# Changing a nanobody against a RelE/ParE family toxin

The target is a type II toxin-antitoxin system RelE/ParE family toxin.

Target sequence: MWEVKVGKDVLKRAEKLPPANRKKLLEFIRGLYVTPFPQGFDVVPVKGKKAKKFGKRGVYRVRIGDYRLIYTVNWEDRIISLVELNPRGRAYK

Starting nanobody, numbered sequentially rather than by an antibody scheme: EVQLVESGGGVVQPGGSLRLSCVASRIDYRLGHMAWYRQTPGNQRDWLATIDDEGDTHYADSVKGRFTVSRDNAKNTVYLQMNSLRPEDTALYYCRDMDNGYWGQGTLVTVSS

Folding the sequences together gives this model.
């Protein structure tokens, strides 16, 4: 249904995730092949300067445990790209 | 907090049309990036359509060409126009505020032959 691409930085960080977070990330990715908004995940649109970095529109963020995943949706080509995976900030990002 | 309120559900024959509406419970809460979902018994809520702050829309394949999401910013309202309804469209329909994660209580649509 959808093509899902995992960025190199996301892949490297995913390898270092605690097992529970990695399991949840894999569940989310499996859902992305079917829908850009898998049920059971709290997806939020990314706006402003951060969104412009990745193409202005079609930029979303999801919480995976203590981590935040940023992904983009190319609606025309039906490609979802995982572009950042960061820990939940306790300090300035 | 904010409660979303869906309306416009009902019983309709196959091939019929319905228009759903979504408003916020608080008059001071402006609807932003919004989505429609539906849920059938025993299943998860499925995403149907989105509309962003600038009015750009996107649809799930199952409803593309039959459903249209729109907004009226003056009325602070988001709509789902449902045409060519089929029995498999029978579900509880929810609007969702994607910015803040708010859901409505849902409005029931029944398409009976």

All structures and binding effects here are computed, not measured, and may be mistaken.

## D52W and H58Y

In the nanobody's CDR2, Asp52 grazes target Arg57, while His58 rests against target Trp75. This mutant is expected to be a much weaker binder than the starting design. It has no reliable docking position, so contacts cannot explain the result, though two larger rings may crowd the loop.

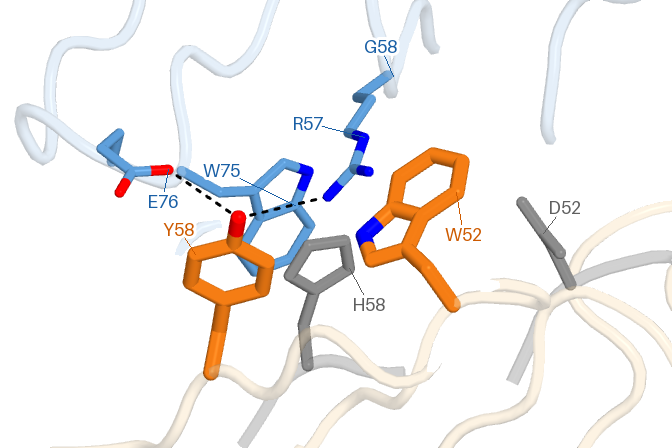
D52W and H58Y near target Arg57 and Trp75, with old side chains gray, new ones orange and target residues blue. Dashes in these pictures mark polar contacts in a single prediction; the discussion ignores those that don't recur across predictions.

## D52N and D53E

These changes replace Asp52 and its CDR2 neighbor Asp53, which forms a salt bridge with target Lys47. Predicted binding is essentially unchanged, and the starting design remains the current lead. Glu53 keeps the bridge, while Asn52 makes no lasting contact. Both substitutions are conservative, and Asp52 had little to lose.

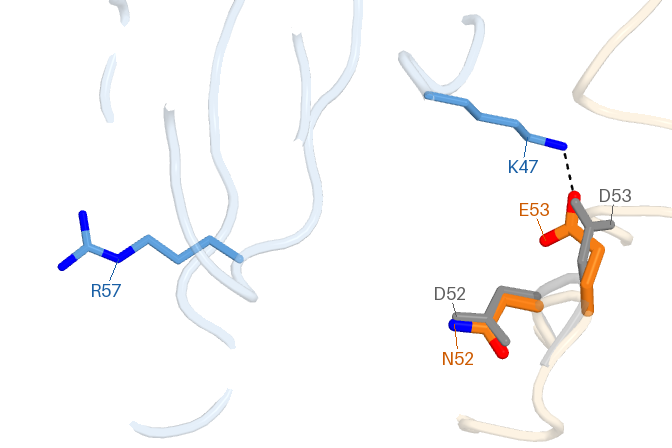
D52N and D53E with target Lys47 and Arg57.

## D53F and H58L

Hydrophobic residues replace Asp53, the partner of target Lys47, and His58, which lies against target Trp75. A far weaker binder is expected. The mutant cannot be placed with confidence, but phenylalanine cannot pair with lysine, and leucine lacks histidine's flat, polar ring.

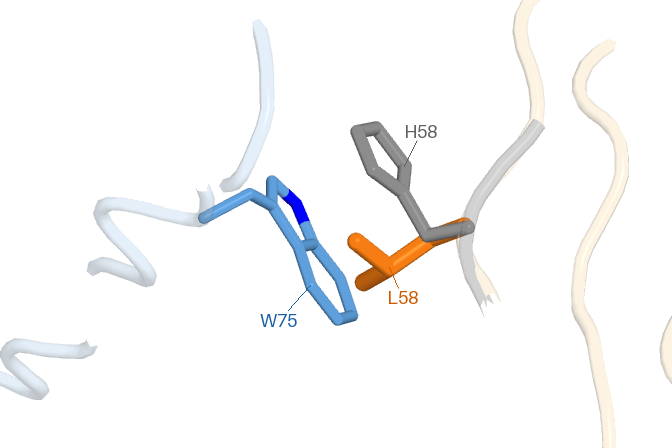
H58L beside target Trp75, overlaid on the earlier design's pose.

## R96D and M98I

In CDR3, Arg96 forms a salt bridge with target Asp42, and Met98 contacts target Phe37 and Pro45. The mutant is expected to bind much more weakly, and no dependable complex emerges. Asp96 would face another acid, a plausible cause, although branched isoleucine may also fit poorly.

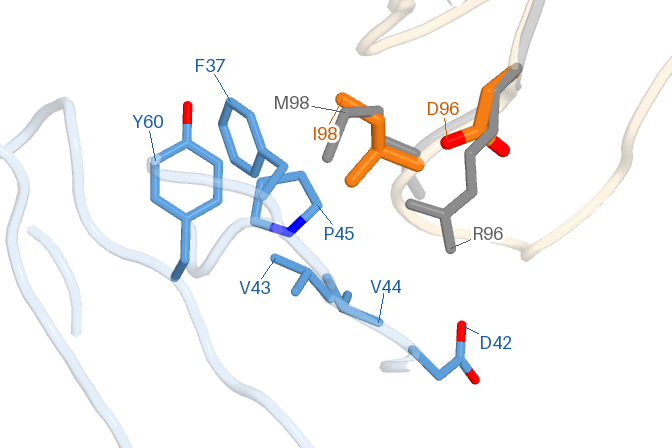
R96D and M98I near target Phe37, Asp42 and Pro45, overlaid on the earlier pose.

## D53R and M98Y

This pair reverses the charge facing target Lys47 and puts a ring in place of Met98, on target Phe37 and Pro45. Again, the prediction is a much weaker binder. Arg53 finds no stable partner, and Tyr98 keeps only Pro45. The nanobody's framework gains contacts with target Gln39 and Gly40, but its His33 loses a hydrogen bond to target Tyr60. Charge repulsion and a rigid ring could both contribute.

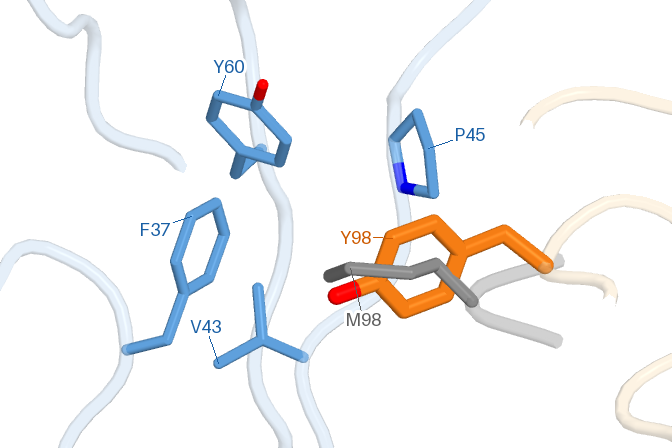
M98Y with target Phe37, Val43, Pro45 and Tyr60.

## D52K and E54Y

Both CDR2 acids lie by target Arg57, Asp52 brushing it and Glu54 leaning on it. Their replacement is expected to give a far weaker binder. No trustworthy pose is found, but making this loop more positive probably suits the basic surface opposite it poorly.

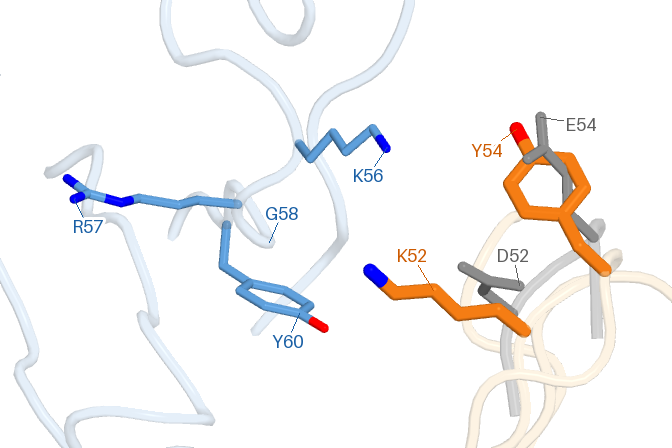
D52K and E54Y near target Lys56, Arg57 and Tyr60.

## D53N and D56P

Asp53 and Asp56 tie CDR2 to target Lys47 and Arg57, respectively, through salt bridges. This mutant is expected to be a weaker binder than the current lead. Asn53 only skims Lys47, Pro56 makes no steady contact, and the nanobody's His33 loses its hydrogen bond to target Tyr60. Giving up both bridges may be the cost, or proline may distort the loop.

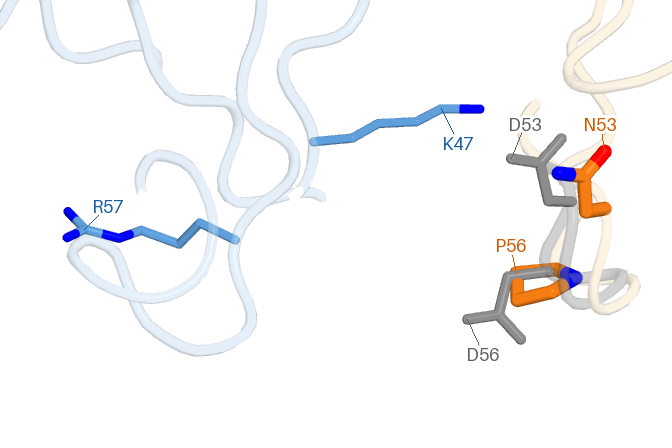
D53N and D56P with target Lys47 and Arg57.

## H33F and D53S

His33, in CDR1, touches target Pro45 and hydrogen-bonds to target Tyr60, while Asp53 pairs with target Lys47. The mutant is expected to be a stronger binder and becomes the current lead, so both changes carry forward.

The pose shifts. Phe33 gives up the hydrogen bond but contacts target Phe37, Val43, Pro45 and Tyr60. Ser53 has no steady partner, and the nanobody's Asp52 now pairs with Lys47. In the framework, Tyr37 hydrogen-bonds to the backbone of target Phe37, and the Arg45 backbone to target Gln39. CDR3 loses the contact of Met98 with target Pro45 and the bridge from Asp99 to Lys47. A nonpolar ring plausibly seats better on this hydrophobic patch, although the two changes cannot be credited separately.

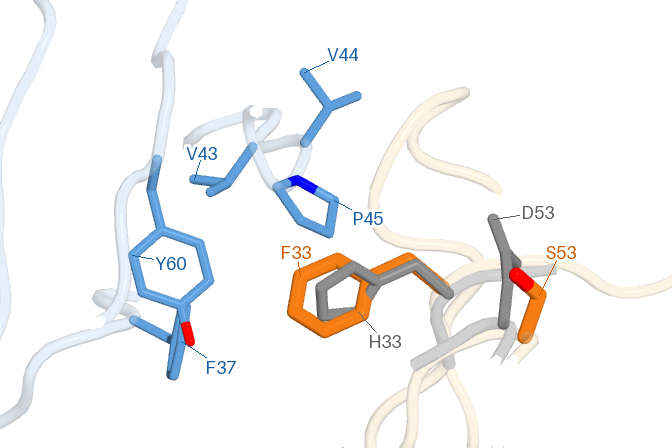
H33F and D53S near target Phe37, Val43, Pro45 and Tyr60, with the old binder overlaid on the new pose.

## Y29S and R30N

Neither Tyr29 nor Arg30, both in CDR1, makes a lasting contact with the target. A stronger binder is expected, and this mutant becomes the current lead, keeping Phe33 and Ser53. The new residues make no steady contact either, so contacts do not explain the gain. Loop shape or reduced positive charge might matter.

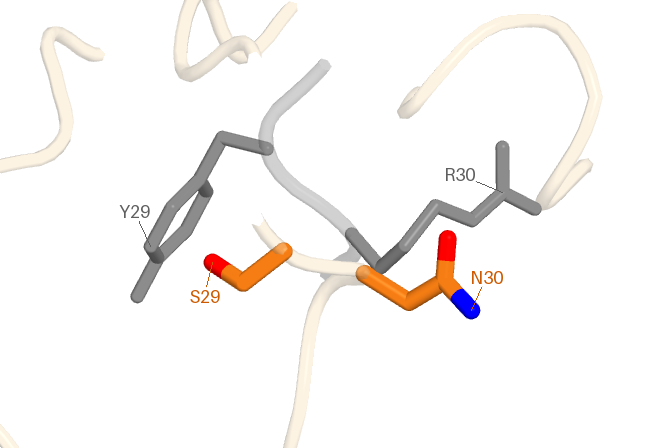
Y29S and R30N, with no target residue close enough to draw.

## Y59S and M98Y

Tyr59, in CDR2, has no regular target partner. Met98 rests on target Phe37 and shares a backbone hydrogen bond with target Val43. The mutant is expected to bind far more weakly than the current lead. Ser59 stays out of contact, and Tyr98 merely grazes the target. The nanobody also loses Arg96's hydrogen bond to the target Phe41 backbone and Asp99's contact with target Val44. Tyrosine may be too bulky to let CDR3 lie close, though Ser59 could also unsettle the fold.

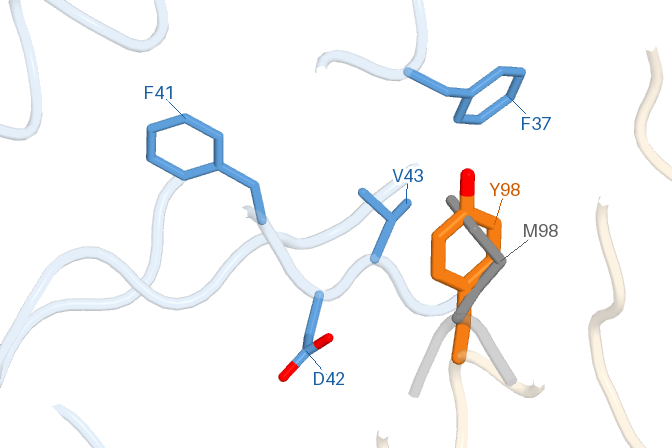
M98Y with target Phe37, Phe41, Asp42 and Val43.

## F33Y and G101Y

Phe33 covers the target's hydrophobic patch, and Gly101, in CDR3, lightly touches target Asp42. Placing tyrosine at both is expected to make a much weaker binder. Tyr33 hydrogen-bonds to target Tyr60 but loses target Phe37 and Val43, while Tyr101 meets target Asp42 and Val44. The pose shifts, and other polar contacts form, but the hydrogen bonds from framework Tyr37 and Arg45 disappear. The added contacts apparently do not repay the lost fit.

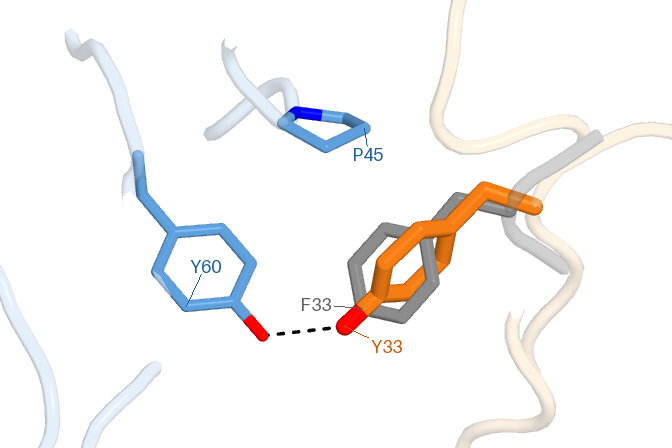
F33Y with target Pro45 and Tyr60, the old binder overlaid on the new pose.

## D52Y and R96E

Asp52 pairs with target Lys47, while Arg96 holds target Asp42 and the backbone of target Phe41. The expectation is a far weaker binder, with no credible docked structure. Neither replacement can keep its salt bridge, and Glu96 would probably repel Asp42.

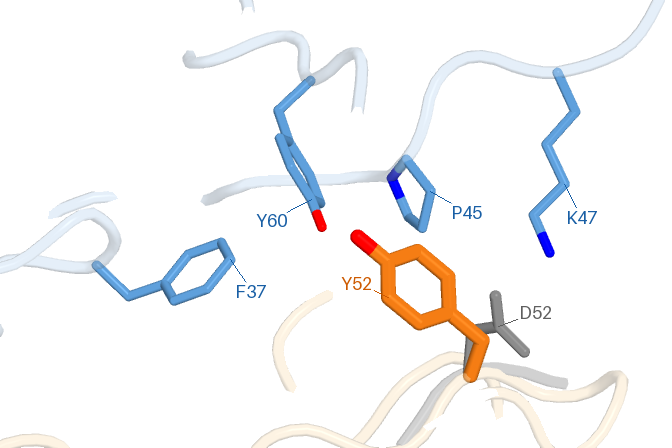
D52Y near target Pro45, Lys47 and Tyr60, overlaid on the earlier pose.

## E54V and D99G

In the current lead, Glu54 also forms a salt bridge with target Lys47, and Asp99 sits against target Val44. This mutant, too, is expected to be a much weaker binder. Val54 makes no persistent contact, and Gly99 trades its packing for a backbone hydrogen bond with target Val43. That bond seems insufficient to offset a lost bridge and a potentially floppier CDR3.

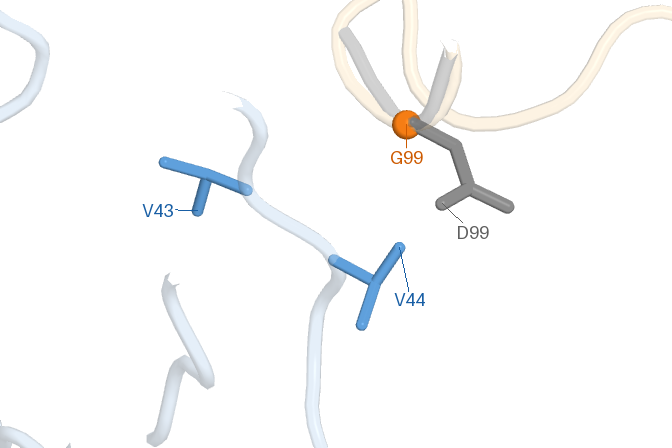
D99G with target Val43 and Val44.

## D52Y and D99Y

Tyrosines replace Asp52, paired with target Lys47, and Asp99, next to target Val44. Much weaker binding is predicted, and the pose is unresolved. Every large residue tried at position 52 has fared this way, suggesting limited room, though each came with a second change.

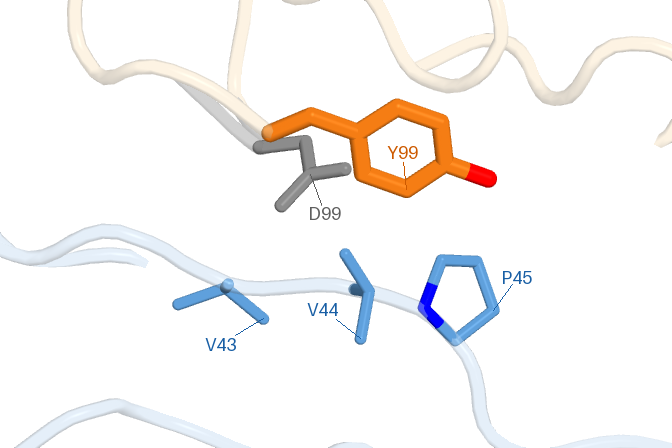
D99Y near target Val43, Val44 and Pro45, overlaid on the earlier pose.

## F33P and T50S

Phe33 and Thr50, from CDR2, both press on target Phe37. The mutant is expected to be a far weaker binder and has no convincing placement. Losing a ring and a methyl group probably strips away nonpolar contact, and proline may also strain the backbone.

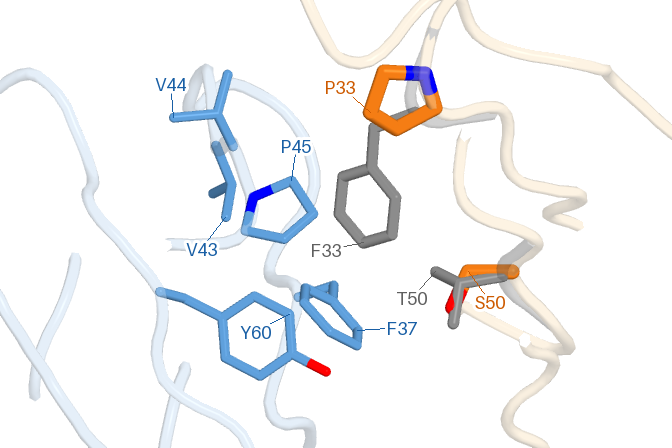
F33P and T50S near target Phe37, Val43 and Pro45, overlaid on the earlier pose.

## F33A and G101D

These changes remove the ring on the hydrophobic patch and add an acid where Gly101 brushes target Asp42. A much weaker binder is expected. Ala33 makes no steady contact, and Asp101 sits near the like-charged Asp42. The pose moves, forming some new contacts but breaking the hydrogen bonds of framework Tyr37 and Arg45. Lost packing and repulsion are both plausible causes.

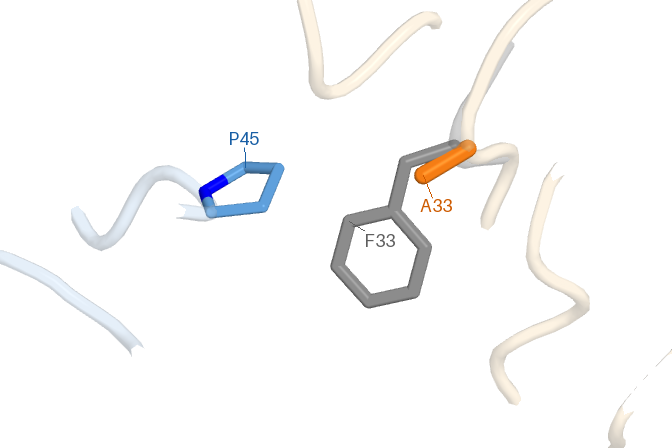
F33A with target Pro45, the old binder overlaid on the new pose.

## F33H and G55D

Phe33, on the hydrophobic patch, reverts to histidine, and Gly55, which has no steady contact, becomes aspartate. The mutant is expected to bind much more weakly than the current lead. Asp55 finds no partner. His33 regains its hydrogen bond to target Tyr60 but loses target Phe37 and Val43, and the shifted pose again lacks the Tyr37 and Arg45 framework bonds. This echoes Tyr33 and suggests that polar rings seat less well here, although losing glycine could also strain CDR2.

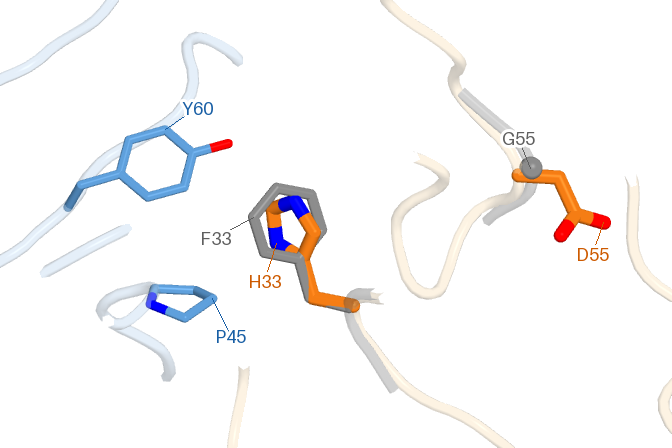
F33H and G55D near target Pro45 and Tyr60, with the old binder overlaid on the new pose.

## The final design

The best design carries Y29S, R30N, H33F and D53S. It has a confidently modelled interface and is expected to be a much stronger binder than the starting nanobody.

Final sequence: EVQLVESGGGVVQPGGSLRLSCVASRIDSNLGFMAWYRQTPGNQRDWLATIDSEGDTHYADSVKGRFTVSRDNAKNTVYLQMNSLRPEDTALYYCRDMDNGYWGQGTLVTVSS

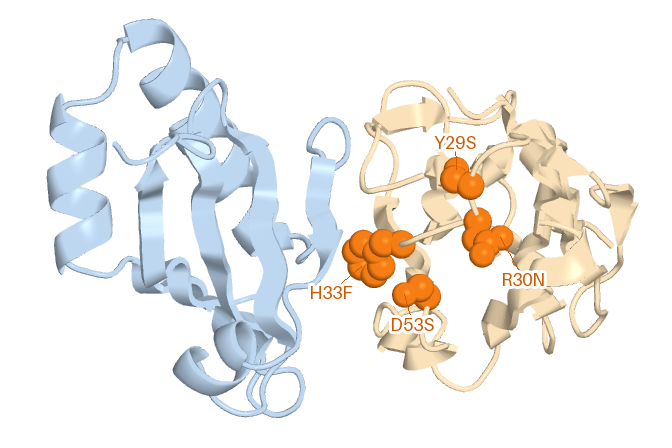
The final complex, with the target pale blue, the binder pale orange and changed side chains as orange spheres.

## What this target wants

The predictions favor a nonpolar aromatic ring at binder position 33, covering target Phe37, Val43, Pro45 and Tyr60, supported by Thr50 and a flexible Met98. The framework matters too: binder Tyr37 and Arg45 hydrogen-bond to the target's Phe37 backbone and Gln39, while binder Trp47 and His58 meet target Trp75.

Around this core, they favor complementary charges: binder Asp52 and Glu54 facing target Lys47, binder Arg96 facing target Asp42, and binder Asp61 facing target Arg78. Binder position 53 can be a serine when neighboring acids engage the lysine, and small polar residues are favored at 29 and 30 for reasons the contacts leave open.

The predictions argue against small or polar residues at binder position 33, bulk at 52, tyrosine at 98, acids at 96 or 101, and added positive charge in CDR2. Because every mutant carries two changes, each of these single-position preferences remains an inference.